# Reading a nanobody interface, side chain by side chain

The target is a transcriptional regulator from Micromonosporaceae, possibly a single domain of it: MAETLTALHGPTEGTVTLPRHLDWSGQAEYDLDRPARLASMYKVVLTEASTAEDLHTWLDADLLRRLWPTLWLPPQLRQRWEEAFPELAATRSNAA

The starting binder is a 112-residue nanobody: EVQLVESGGGLVQAGGSLRLSCVASGIISSKYPMAWYRQPPGNERDWVATILRSNLKYADSVKGRFTVSRDNAKNTLYLQMNSLEPEDTATYYCWDSQNRIWGQGTLVTVSS

The site combines a target helix (E53, D54, H56, T57, W58), a strand (T15 to T17) and nearby loop residues (A7, H9 to P11, L18, P19, H21). In the binder's CDR1, K31 and Y32 lie against the strand and P33 against the helix. Binder W47, T50 and K57 hydrogen-bond to the target's H9–G10 loop, while binder Y37, W95 and W102 surround target E53.

All structures here are modelled, and every effect on binding is a computed judgement of the interface, not a measurement. Numbering is sequential along each chain and follows no antibody scheme. Mutations are always in the binder, and each trial is compared with the parent, the best design so far.

## CDR3 and its neighbouring loops

Trial 1, W95Q/R100S, is expected to reduce affinity. In the parent, W95 rests on target E53, while R100 meets target H21, hydrogen-bonds to S50 and forms a salt bridge with D54. A broad ring and a charge disappear together, so either could be responsible. The variant has no reliable placement, which leaves its own contacts unknown.

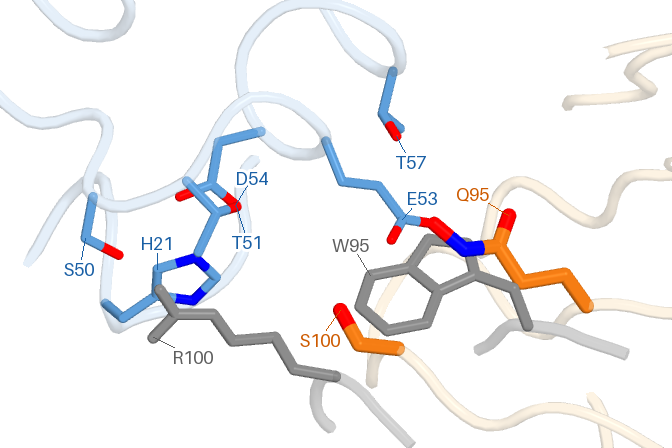
W95Q/R100S near target H21, S50, E53 and D54, with old side chains in gray, new ones in orange and target residues in blue. Each close-up shows one of several predicted models, with close polar atoms joined by dashes; a bond that most other predictions lack is treated as absent in the text.

In trial 2, Y32M/L52F is predicted to diminish binding sharply. Y32 covers target T17, L18 and P19, whereas L52 only grazes V16. Flexible methionine may be a poor substitute for a flat ring, but the variant's position is uncertain and the mutations cannot be separated.

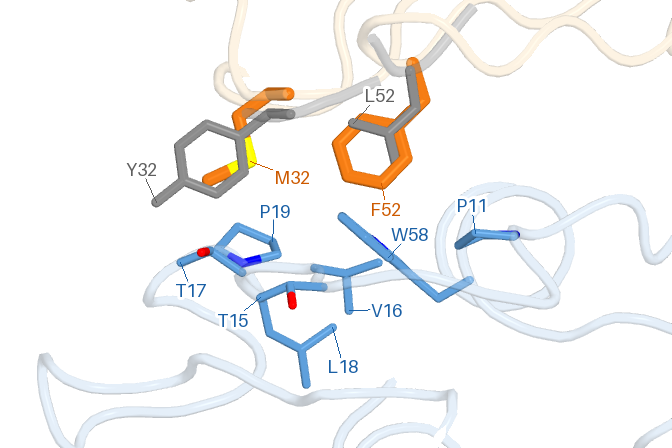
Y32M/L52F with target P11 and V16 to P19.

Trial 3, R53P/Q98L, is expected to leave affinity about the same, and the parent stays. R53 brushes target T15, and Q98 brushes P19 and H21. Neither replacement keeps a consistent contact, suggesting that these light touches contribute little here.

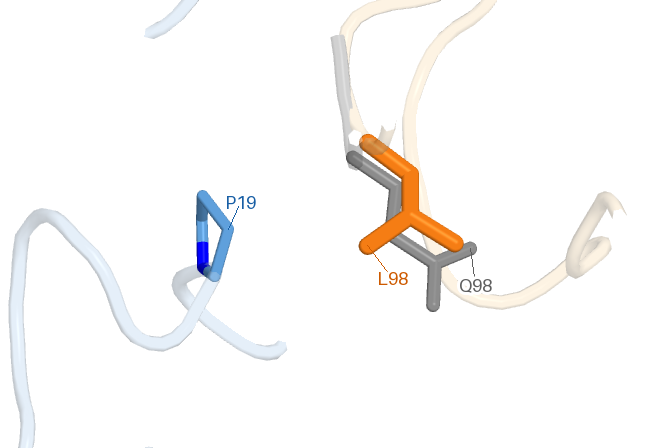
Q98L beside target P19.

## Position 97 and the CDR1–CDR2 face

For trial 4, K57M/S97G, the prediction is a large loss of affinity. K57 donates a hydrogen bond to the backbone of target G10, which methionine's side chain cannot do. S97 lightly touches target P19, H21, T57 and W58, and glycine may loosen CDR3 there. No dependable arrangement emerges to test either idea.

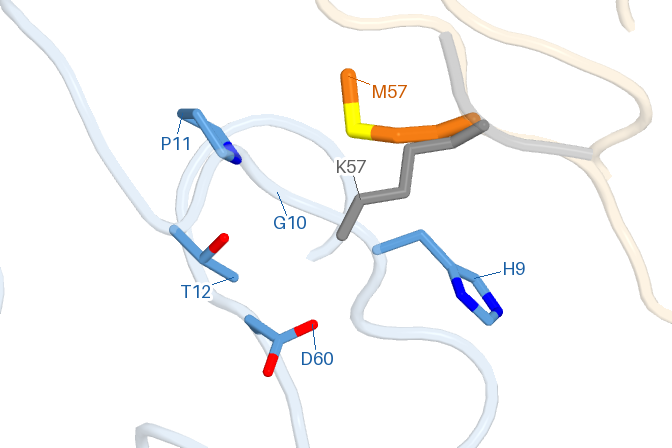
K57M near target H9 to T12.

L52F/S97L, trial 5, is also expected to reduce affinity greatly. Both positions start with only faint contacts, L52 at target V16 and S97 between the target's P19 loop and helix. Leucine may be too bulky at 97, although the model cannot place this variant with confidence.

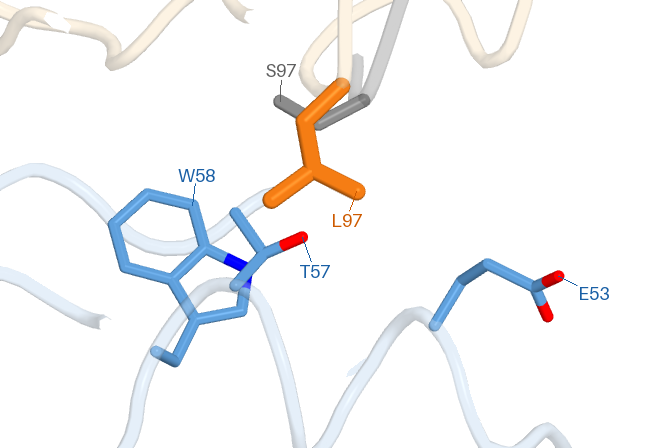
S97L beside target E53, T57 and W58.

Trial 6 introduces Y32W/T50A, which is predicted to diminish binding. It enlarges the ring lying over target T17 to P19 and removes the hydroxyl that bonds to target H9. With the docking uncertain, both poor fit and the missing bond remain plausible causes.

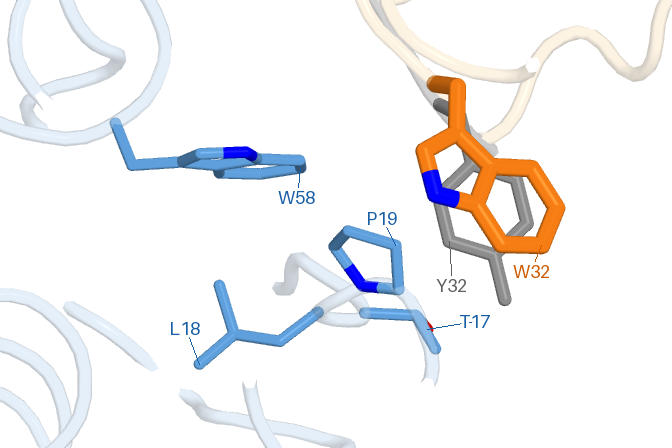
Y32W with target T17, L18, P19 and W58.

With P33L/S97N in trial 7, expected affinity falls. P33 sits against target T57 and W58, which S97 also skims. Both replacements are larger, and losing proline frees the CDR1 backbone. Crowding or flexibility could explain the result, but the variant yields no trustworthy contacts.

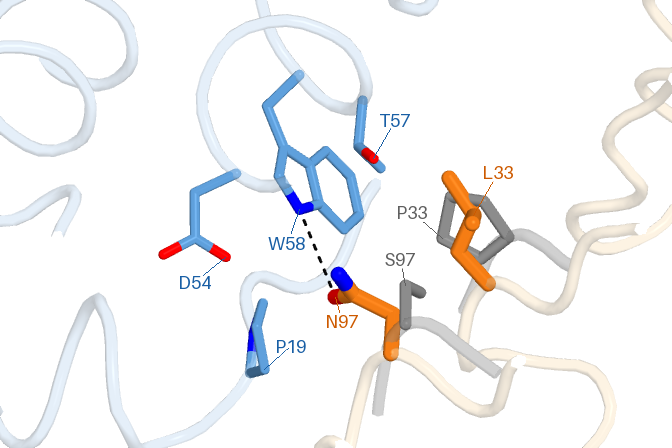
P33L/S97N near target P19, D54, T57 and W58.

Trial 8, S97A/R100S, is expected to enhance affinity and becomes the parent. A97 keeps light contact with target P19, H21 and T57. S100 gives up arginine's hydrogen bond and salt bridge, merely grazing target H21, T51 and D54. These contacts do not explain the gain. They do show that the salt bridge is dispensable in this design, which shifts suspicion in trial 1 toward W95Q.

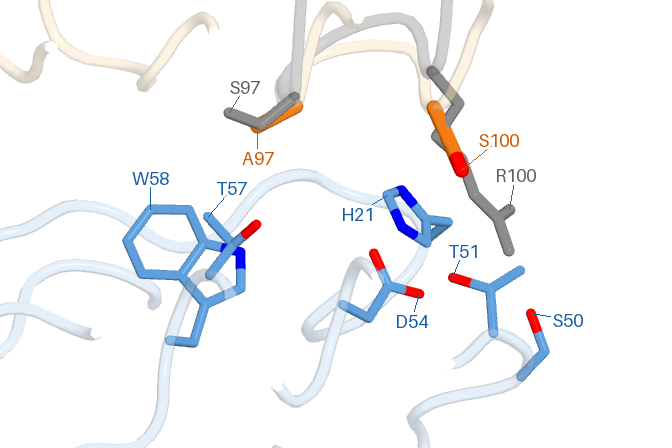
S97A/R100S with target H21, S50, T51, D54 and T57.

## W95 and the target helix

In trial 9, P33F/W95Y is predicted to diminish binding severely. The parent's W95 spans target E53 and T57, and P33 meets T57 and W58. One ring shrinks while the other grows, perhaps spoiling the fit along the helix, and the binder no longer settles in a clear position.

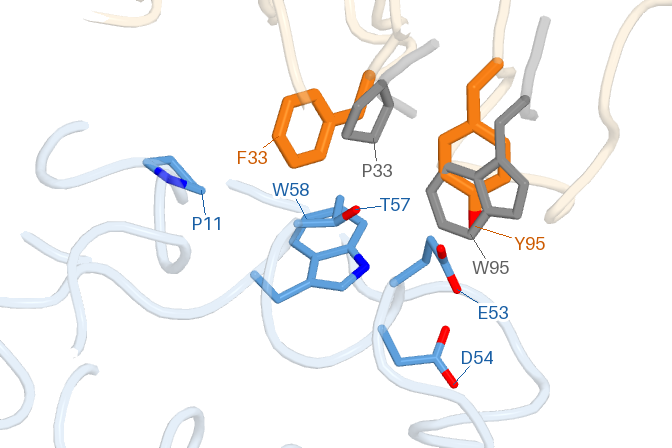
P33F/W95Y against target E53, D54, T57 and W58.

Trial 10, W95Y/Q98I, likewise brings a steep drop in expected affinity and an unresolved complex. Q98 only brushes target P19 and H21, and leucine was tolerated there in trial 3. The likelier cause is therefore tyrosine failing to match tryptophan's coverage of target E53 and T57.

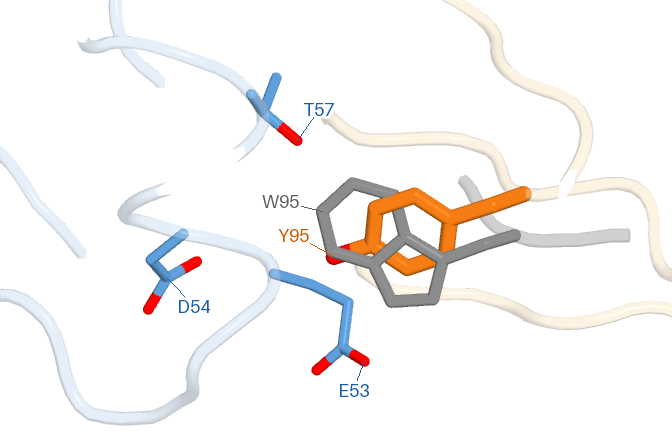
W95Y beside target E53, D54 and T57.

## The target strand and its flanking loops

Y32I/K57N, trial 11, is expected to reduce affinity markedly. In this parent, Y32 lies on target T17 and P19, and K57 bonds to the backbone of target H9 and G10. Isoleucine lacks the flat face and asparagine the reach, but without a credible placement neither can be singled out.

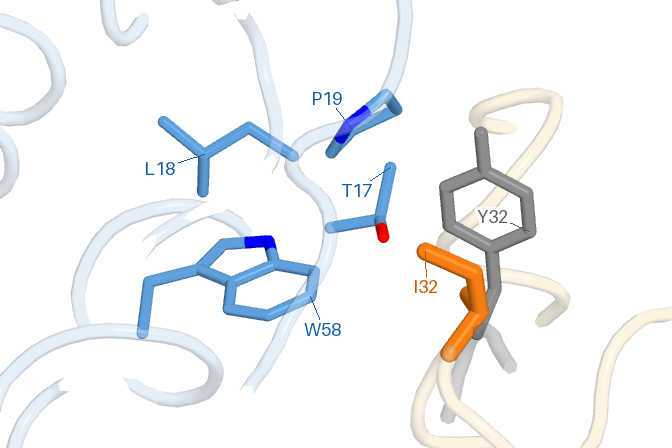
Y32I with target T17, L18, P19 and W58.

Trial 12 combines L52I/S100G, and predicted binding is much weaker. L52 now rests against target P11, while S100 skims H21, T51 and D54. Branching nearer the backbone may disturb the P11 contact, or glycine may slacken CDR3. The variant's orientation is too uncertain to tell.

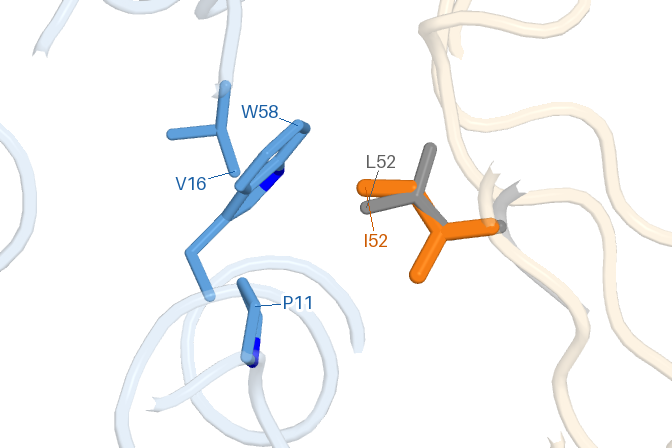
L52I near target P11, V16 and W58.

In trial 13, L52V/K57S is predicted to diminish binding greatly. Valine offers less surface to target P11, and serine probably cannot reach the H9 and G10 backbone. Shortening both may leave this loop poorly held, though no firm model of the complex confirms it.

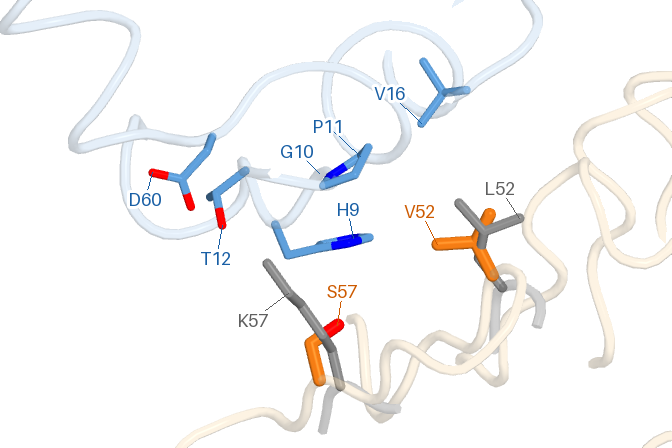
L52V/K57S with target H9 to T12 and V16.

A large reduction in affinity is also expected for trial 14, Y32T/L52P. Threonine removes the ring over target T17 and P19, and proline shortens the side chain facing P11 while constraining CDR2. The binding geometry becomes doubtful, plausibly because both surfaces lose cover.

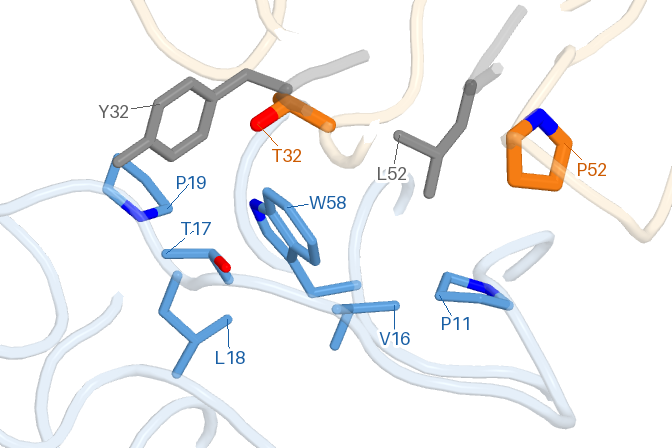
Y32T/L52P near target P11 and V16 to P19.

Trial 15, Y32K/A97R, is predicted to diminish binding heavily. Y32 and A97 both border target P19, and both become long, positively charged residues. Such side chains probably suit this nonpolar ring poorly, although the variant cannot be positioned reliably.

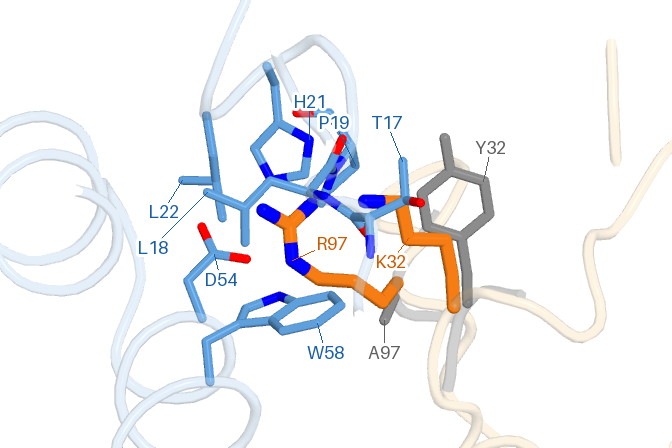
Y32K/A97R laid onto the parent's pose, near target T17 to P19, H21, D54 and W58.

Trial 16, L52F/K57A, is predicted to boost binding and is carried forward. F52 reaches target V16 as well as P11, and A57 trades lysine's backbone bonds for close contact with target H9. Binder T50 also settles against H9, and R53 gains a hydrogen bond to the backbone of target T15. CDR2 seems to seat more closely, though neither mutation alone can be credited. The losses in trials 2 and 5 may thus reflect the partners of L52F, and lysine's bonds alone cannot explain the earlier losses involving position 57.

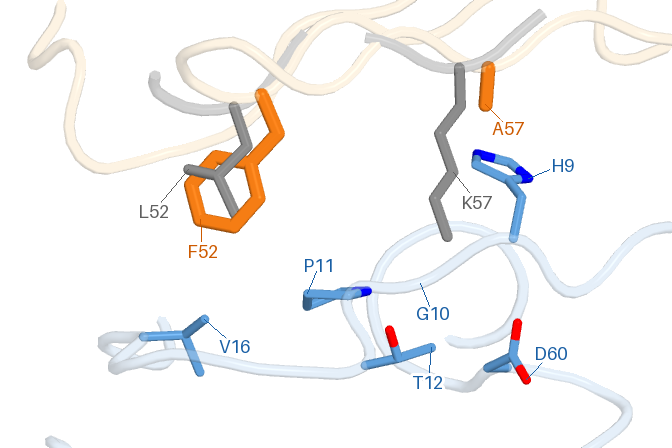
L52F/K57A with target H9 to T12 and V16.

N55R/Q98E, in trial 17, is expected to enhance affinity and gives the next parent. N55 has no persistent target contact, but R55 hydrogen-bonds to the backbone of target H9 and G10, the residues K57 once engaged. Arginine's length and multiple donors suit exposed carbonyls. E98 grazes target P19 and H21 just as glutamine does, so R55 is the likelier, though not isolated, contributor.

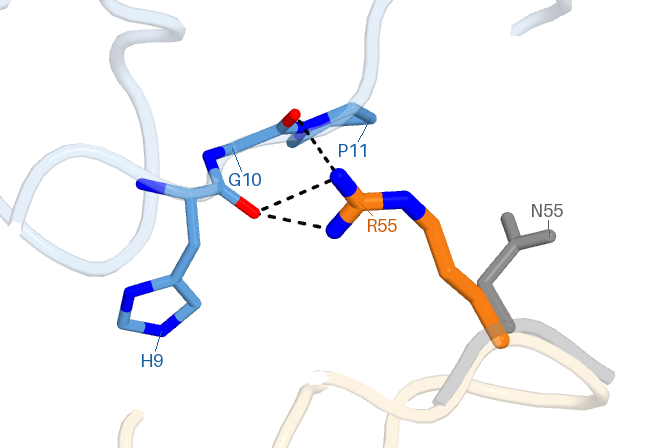
N55R beside target H9, G10 and P11.

For trial 18, F52L/S100D, expected affinity drops sharply, and the parent is retained. The ring spanning target P11 and V16 is removed, and a negative charge replaces a serine that brushes target H21. Lost packing or repulsion from nearby target D54 could be responsible, but the variant has no well-defined placement.

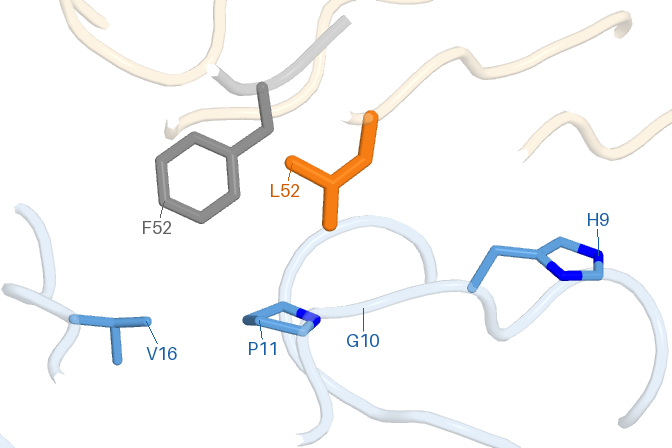
F52L with target H9, G10, P11 and V16.

## The assembled interface

The best design comes from trial 17 and carries L52F/N55R/K57A/S97A/Q98E/R100S: EVQLVESGGGLVQAGGSLRLSCVASGIISSKYPMAWYRQPPGNERDWVATIFRSRLAYADSVKGRFTVSRDNAKNTLYLQMNSLEPEDTATYYCWDAENSIWGQGTLVTVSS

It is predicted to bind far better than the starting nanobody, with moderate confidence in the modelled interface.

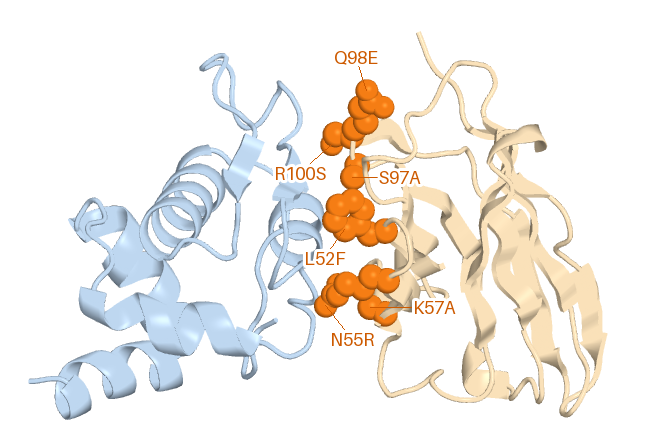
The final complex, with the target in pale blue, the binder in pale orange and side chains that differ from the start as orange spheres.

Against the target helix, the predictions favor ring-shaped side chains: binder W95 on E53 and T57, P33 on T57 and W58, and Y37 and W102 around E53, with Y37 also bonding to H56. Binder Y32 links target W58 to T17 and P19. Every replacement of Y32, P33 or W95 belongs to a pair predicted to bind less well.

Along the target's H9 loop and strand, the predictions favor close packing combined with hydrogen bonds. Binder W47, T50 and a small A57 surround H9, and an aromatic F52 covers P11 and V16. The long donors R55 and R53 reach the target backbone at H9–G10 and T15.

At the edge of CDR3, the favored pairing is alanine at 97 with serine at 100, and a salt bridge to target D54 appears unnecessary. The changes to avoid, with the caveat that all were tested in pairs, are bulk or glycine at 97, glycine or aspartate at 100, smaller or β-branched residues at 52, and methionine, asparagine or serine at 57.